A phenylalanine juts from a helix at the edge of this site, next to a pocket lined with acidic side chains. The target is a Fibrobacter exonuclease of the DNA polymerase III epsilon subunit family, and the binder is a helical miniprotein of 64 residues. Every structure and every change in binding described here comes from a computational model, with nothing measured.

Target sequence: MLKFAVVDLETTGGHGEDNRIMEIGIALMDGSEIVETYHALVDPGKPITPFVRELTGITDEMVSGQPQFGVIAEHVAALLQDRIFVAHNVQFDCKYMTAELKRCCIKFNPARLCTVKLSRRVFPGQPSYSLHKLTESLGLPDFNHHRALDDTLAAAAILRSALEKVGEAGVMKNVVNISVAKKQAFNK

Starting binder: MVTERMIYKMVELLGKPEEEREETIRYAAKYLTAEELKEIVSVATKRKGIDYRDKAFALIDKLN

Modelled complex:
């Protein structure tokens, strides 16, 4: 049985070290079942850029006074441990999670699964593969836009639907960066 | 939905380094369709008077 951590991050905008996490949603999945959810607002220590504020509606006031990432880093790492890191456009979310954990001296190099690429293969011919347009065209539950836990649940619903259609073996075709240690664990 | 506020903020973004523009477009592609992003970029690049439209469209098409 495959184990997943479905993640959605909202970040302040910018690039490289300037683009900091401000909201985290995580849904832990054992096979197709959500077994735990986690949500946090994070004080990113820098202002939200104008376009991202307009896109997300998250304000500096909402995140001021929340814990900085370092306060929650070990807990977040524990949730993500030994799970396939899943996100809608996973390169983005994995990049910034890895960067935040690295600032806390926590190494993070997970196996990854992109629900955009998975959906293009498993559900071809959709009008759009943006998160909420995709859930809409697949007839999946509707969630609030641009809030990390709700977007996490939308990505989890996409993953569940893909698991139902093609099974774990089919989903594994889109998993990348499988470590030698994780490959050995799967071979038991 | 594309709004005038999004277009105005894109005009401001076009004054930033190219890396920041591209990362913001990658972030936005999670939520906006390719058509919505292209509309915002097209209007904003005309207003700013910069030659970035074709490069941004190529990025948006890769993200789809």
């Amino acid at each position: 049985m495959l184990k997943f951590a479905v993640v959605d991050l909202e970040t302040t905008g910018g690039h490289g070290e300037d683009n900091r996490i401000m909201e985290i949603g995580i849904a832990l999945m054992d096979g197709s079942e959500i077994v735990e959810t986690y949500h946090a607002l994070v004080d990113p220590g820098k202002p939200i850029t104008p376009f991202v504020r307009e896109l997300t509606g998250i304000t500096d006031e909402m995140v001021s006074g929340q814990p900085q990432f370092g306060v929650i880093a070990e807990h977040v790492a524990a949730l993500l441990q030994d799970r396939i890191f899943v996100a809608h456009n996973v390169q983005f979310d994995c990049k910034y999670m890895t960067a935040e954990l690295k600032r806390c001296c926590i190494k993070f190099n997970p196996a990854r699964l992109c629900t955009v690429k998975l959906s293009r293969r498993v559900f071809p011919g959709q009008p759009s593969y943006s998160l909420h347009k995709l859930t809409e065209s697949l007839g999946l539950p509707d969630f609030n836009h641009h809030r990390a836990l709700d977007d996490t649940l939308a990505a989890a619903a996409i993953l569940r639907s893909a698991l139902e259609k093609v099974g774990e073996a089919g989903v594994m075709k889109n998993v990348v960066n499988i470590s030698v240690a994780k490959k050995q664990a799967f071979n038991k | 939905m594309v709004t005038e506020r999004m277009i105005y903020k894109m005009v401001e973004l076009l004054g930033k380094p190219e890396e920041e523009r591209e990362e913001t477009i990658r972030y936005a592609a999670k939520y906006l369709t390719a058509e919505e992003l292209k509309e915002i970029v097209s209007v904003a690049t005309k207003r700013k008077g910069i030659d970035y439209r074709d490069k941004a469209f190529a990025l948006i098409d890769k993200l789809n």

That phenylalanine is the target's F51. The binder's first helix lies against it and its neighbours P50 and E54. The second helix runs from the target's G14 and H15, past F92, to the acidic pocket formed by D8, E10 and D151. All substitutions are in the binder, and each candidate is built on the running best, initially the starting design.

The first candidate is M10Y + Y27E + I40V. M10 rests on the target's F51, which I40 only grazes from the third helix. Y27, in the second helix, lies against the target's V52 and F92 and hydrogen-bonds to E10 and the backbone of T11. In the model, the combination appears to impair binding. No reliable pose emerges and the substitutions cannot be separated, though a glutamate beside the target's E10 is a plausible liability.

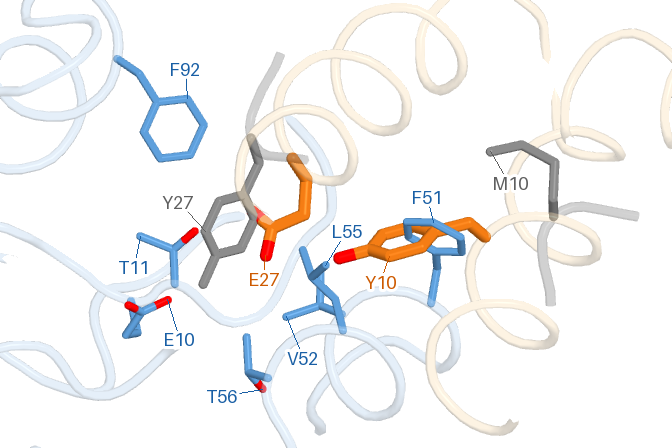
Y27E and M10Y are laid onto the earlier pose near target E10, T11, F51 and F92, with old side chains gray, new ones orange and target residues blue. Each close-up shows one of several predicted models, with close polar atoms joined by dashes; the description keeps to bonds found in a majority of the models.

Next the binder is changed by Y27R alone, replacing the ring that spans the target's E10, V52 and F92 with a flexible cation. What follows is a predicted loss of binding. The complex cannot be modelled with confidence, but I suspect that a charge complementary to E10 is a poor exchange for the tyrosine's shape and hydrogen bonds.

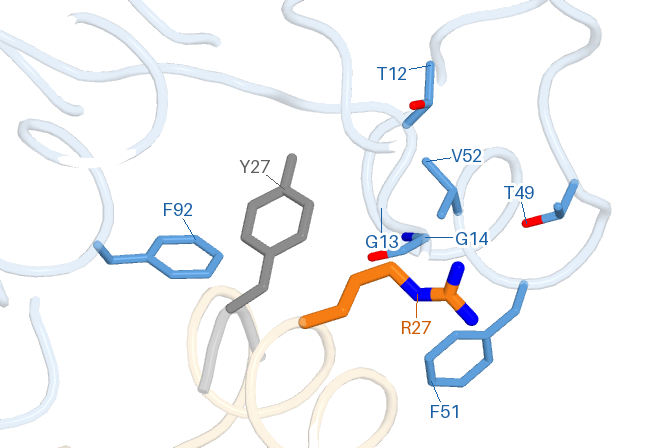
Y27R is shown with target G13, G14, F51, V52 and F92.

M6F puts a ring on the first helix, where the methionine just brushes the target's F51 and E54. The computed verdict is a poorer binder, so the starting design stays. There is no dependable pose to explain why; a rigid ring may simply fit less easily than a pliable methionine.

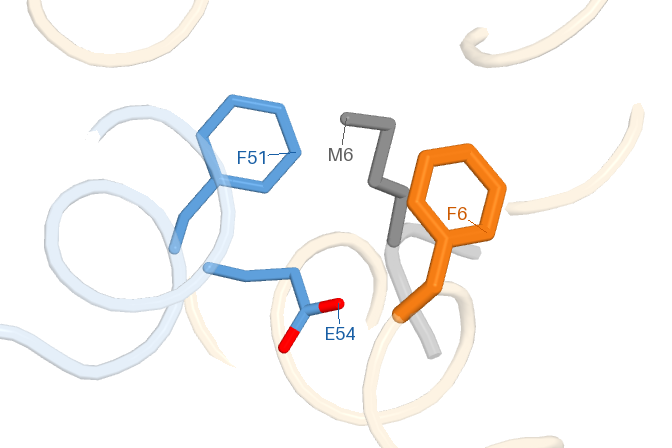
M6F is laid onto the earlier pose beside target F51 and E54.

Y31K alters the end of the second helix, where the tyrosine hydrogen-bonds to the target's D8, E10 and D151 and leans on L55 and H146. For this variant, predicted binding improves greatly, and it becomes the running best. The lysine gives up H146, keeps L55 and forms salt bridges with all three carboxylates. The likely reason is that clustered negative charge is better met by an ammonium group than by a neutral hydroxyl. Elsewhere the binder gains packing, with K9 against the target's E54, E23 against Y96 and Y27 against E10.

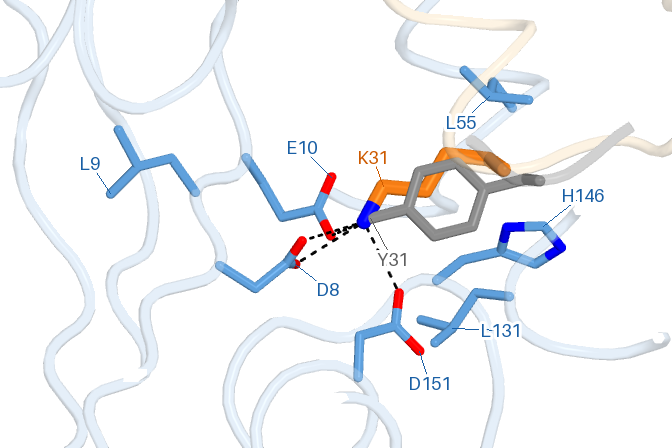
Y31K is shown among target D8, E10, L55, H146 and D151.

K30A + K31S + I40R replaces that lysine, its neighbour, and the isoleucine that skims the target's F51. K30 makes its own salt bridges, to the target's D8 and D93, hydrogen-bonds to the backbone of H88 and touches N89 and F92. Owing to these substitutions, the modelled complex weakens sharply. No convincing pose remains. Stripping both cations from the acidic pocket is the obvious suspect, although the arginine may contribute.

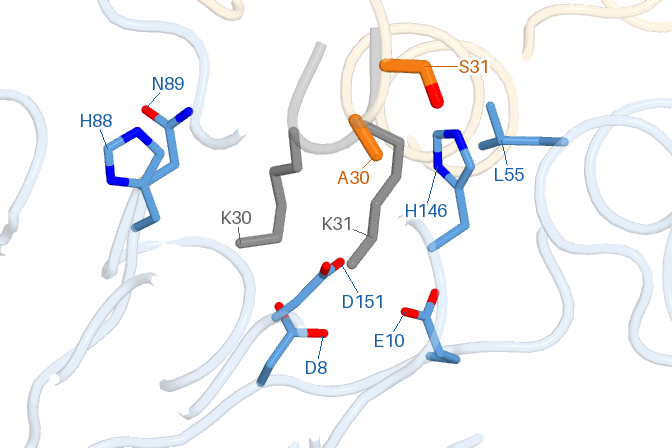
K31S and K30A are laid onto the earlier pose near target D8, E10, H88 and D151.

In M6W + A28W + K31N, the residues replaced are M6, now against the target's F51 and L55, A28, also against F51, and the pocket lysine K31. Together they appear to impair predicted binding severely. The binder's placement becomes uncertain. Two tryptophans could crowd F51, and asparagine cannot form salt bridges, but this candidate does not tell those effects apart.

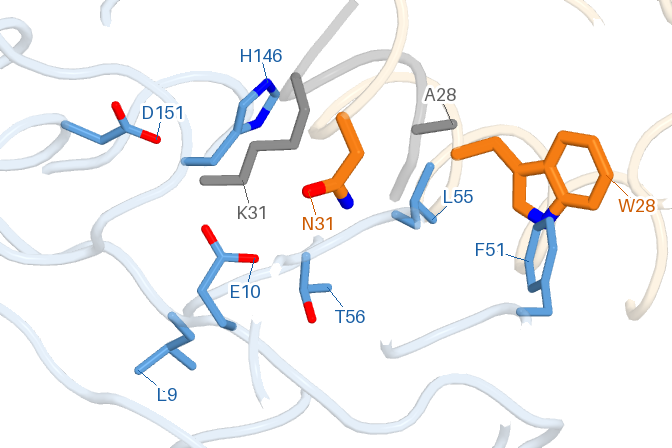
K31N and A28W are shown with target E10, F51, L55 and D151.

The binder is then changed by T24E, at a second-helix threonine that sits against the target's F51. What follows for predicted binding is impairment. The glutamate does find partners, lying along the target's G13 and T49 and hydrogen-bonding to T49 and the backbone of G14. Meanwhile the binder's L13 reaches F51, while its M6 loses both F51 and L55. Perhaps, in this background, the new polar contacts do not repay the lost hydrophobic packing.

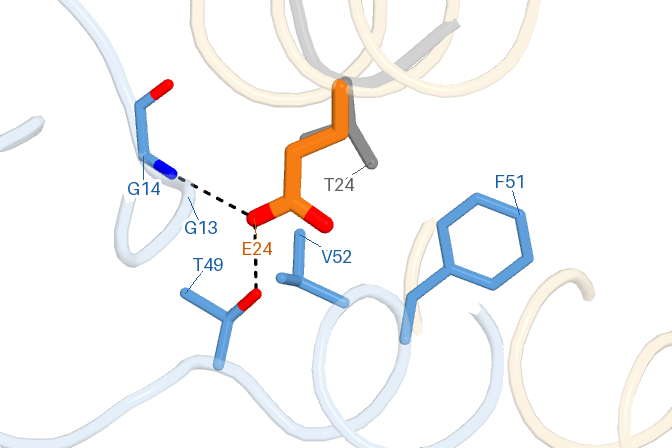
T24E is shown beside target G13, G14, T49 and F51.

E20D shortens an acid early in the second helix that rests on the target's G14 and H15. The model's verdict is a weaker binder. The aspartate trades that packing for a hydrogen bond to H15, and the binder's E19 gains one too, but M6 again comes away from the target's F51 and L55. Added hydrogen bonds seem not to make up for the lost packing.

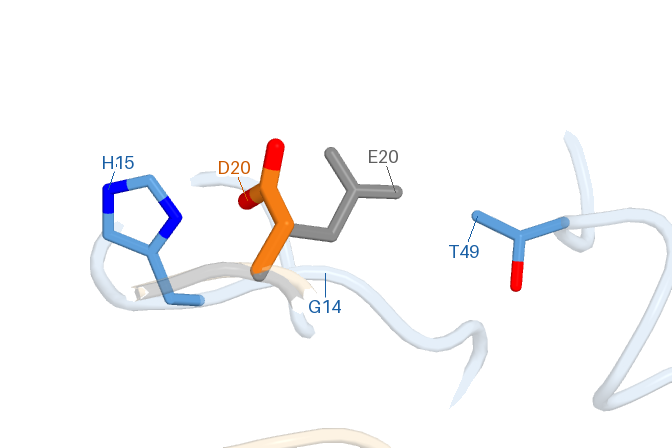
E20D is shown with target G14, H15 and T49.

Y27Q puts a neutral amide in place of the tyrosine that contacts the target's E10, T11, V52 and F92. For this variant, binding is expected to deteriorate badly, leaving the Y31K design as the running best. No trustworthy pose is found. Glutamine can still hydrogen-bond, so I infer that the ring's reach and flat surface matter as well.

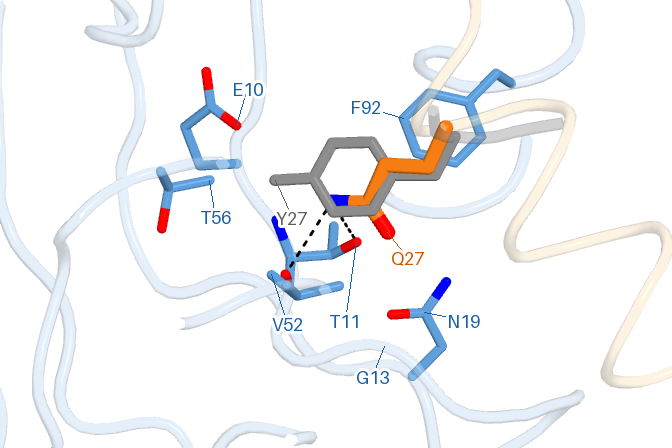
Y27Q is shown among target E10, T11, V52 and F92.

R5K + K9A + T24E combines two first-helix substitutions with the glutamate seen earlier. R5 forms a salt bridge to the target's E54, K9 lies against P50, F51 and E54, and T24 touches F51. With these changes the modelled complex strengthens, and all three pass into the running best. K5 touches E54 without the salt bridge, A9 keeps P50 and F51, and E24 again engages G13, G14 and T49. The binder's M6 shifts from F51 to E54 while holding L55, L13 gains F51, and A28 gains L55. Since T24E alone is unfavourable, the pair R5K + K9A makes the difference, though neither can be credited singly. Smaller side chains may let the first helix settle better.

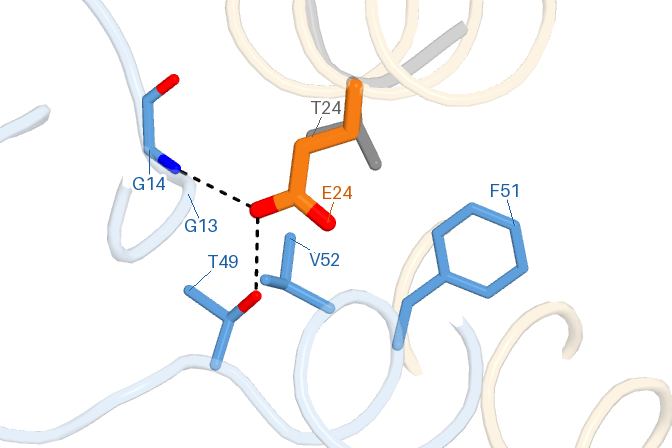
T24E is shown in this candidate with target G13, G14, T49, F51 and V52.

Y27T installs a short, branched side chain where the tyrosine now touches the target's L55 as well as E10, T11, V52 and F92. It appears to impair binding greatly in the model. Threonine retains only F92, and the hydrogen bonds to E10 and T11 are gone. The binder's K30 switches from the backbone of the target's H88 to that of L9, and K31 loses L55. Threonine is probably too short to span this part of the site.

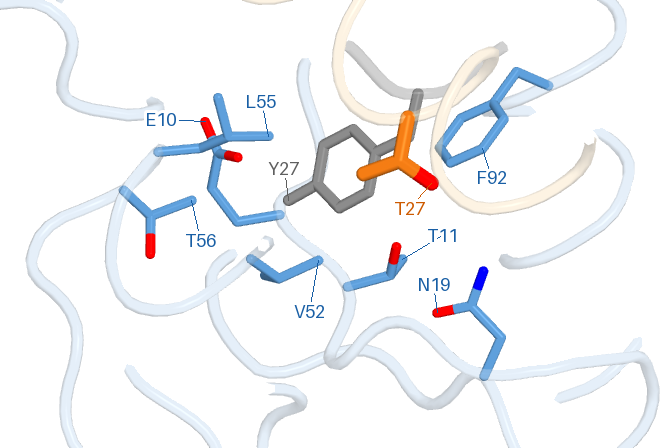
Y27T is shown with target E10, T11, V52, L55 and F92.

The next change is E24H, at the glutamate that engages the target's G13, G14 and T49. What follows is essentially no net effect on predicted binding, and E24 stays. Histidine keeps G13 and the hydrogen bond to T49, loses the bond to G14, and touches F51 as the binder's L13 lets go of it. The exchanges plausibly cancel, suggesting that negative charge is not essential here.

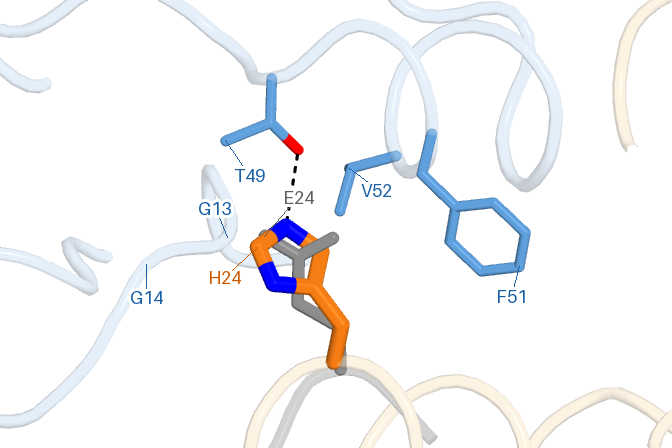
E24H is shown beside target G13, G14, T49 and F51.

K5N + E23Y + Y27S spans the first two helices. K5 touches the target's E54, E23 forms a salt bridge to K95 and a hydrogen bond to Y96, and Y27 reaches from F92 to E10 and T11. The predicted verdict is a much poorer binder. N5 still meets E54, Y23 makes only a hydrogen bond to K95, and S27 keeps only F92. The binder's K30 changes backbone partner as it does with Y27T, and L13 leaves F51. That resemblance points to position 27, without clearing the other substitutions.

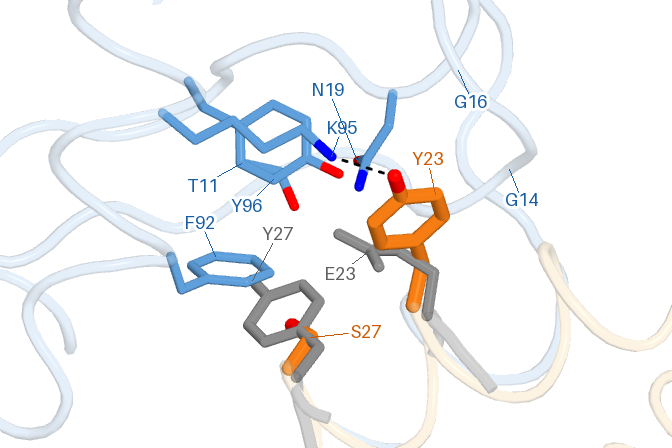
Y27S and E23Y are shown with target T11, F92, K95 and Y96.

T33S removes a methyl group in the loop after the second helix, where the threonine rests against the target's K133. For this variant, computed binding improves, and the serine joins the running best. It touches the same lysine and nothing else is gained or lost, so the contacts do not explain the result.

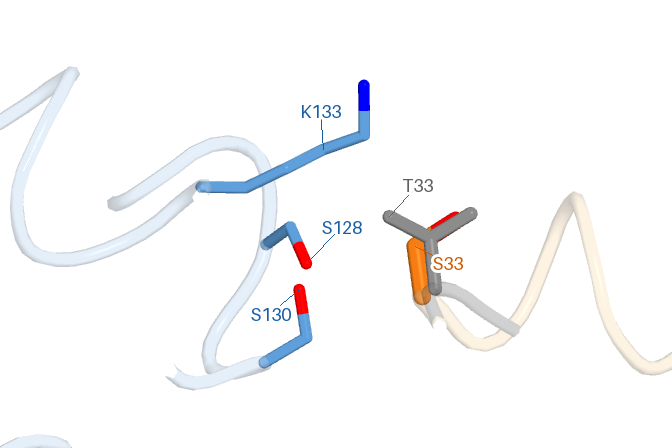
T33S is shown near target S128, S130 and K133.

E36Y replaces a third-helix glutamate that has no consistent contact with the target. Owing to this substitution, the complex is predicted to weaken greatly. The binder no longer takes a well-defined pose, and the contacts offer no reason; an effect on its own fold or surface charge is only a guess.

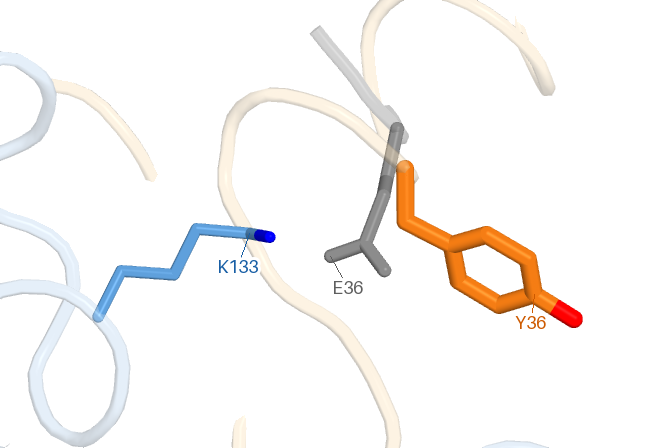
E36Y is laid onto the earlier pose near target K133.

The best design overall carries R5K + K9A + T24E + Y31K + T33S. Its interface is modelled with confidence, and it is predicted to bind far better than the start.

Final binder: MVTEKMIYAMVELLGKPEEEREEEIRYAAKKLSAEELKEIVSVATKRKGIDYRDKAFALIDKLN

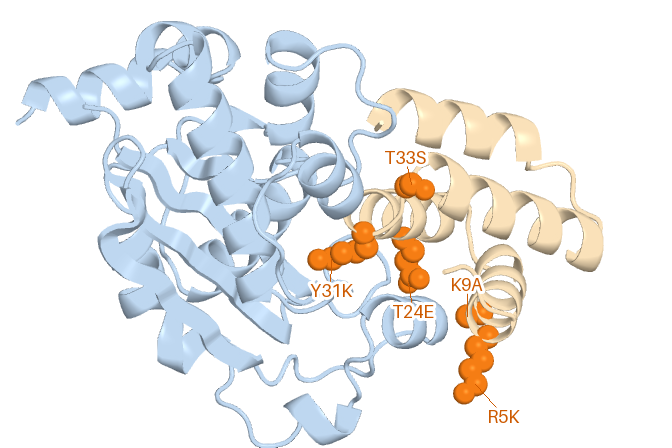
The final complex is shown with the target pale blue, the binder pale orange and the side chains that differ from the start as orange spheres.

What the predictions favour is a helix that brings positive charge to the target's acidic pocket, with a tyrosine just beside it. Lysine at binder position 31, meeting D8, E10 and D151, gives the clearest gain. K30 pairs with the target's D8 and D93, though it is never tested alone. Position 27 favours tyrosine, with its ring against V52, L55 and F92 and hydrogen bonds to E10 and T11. Arginine, glutamine and threonine each fare worse there, as do combinations containing glutamate or serine.

Around the target's F51 and L55, the favoured surface is aliphatic, made of the binder's M6, A9, M10, L13, A28 and L32, with K5 alongside at the target's E54. Candidates that put aromatic bulk at 6, 10 or 28 all lose ground, although only M6F isolates the effect. Among the polar positions, glutamate is preferred to aspartate at 20, E23 pairs with the target's K95, glutamate and histidine serve about equally at 24 once K5 and A9 are present, and serine is preferred to threonine at 33. The predictions argue against tyrosine at 36, against shortening Y27, and against giving up packing merely to add hydrogen bonds.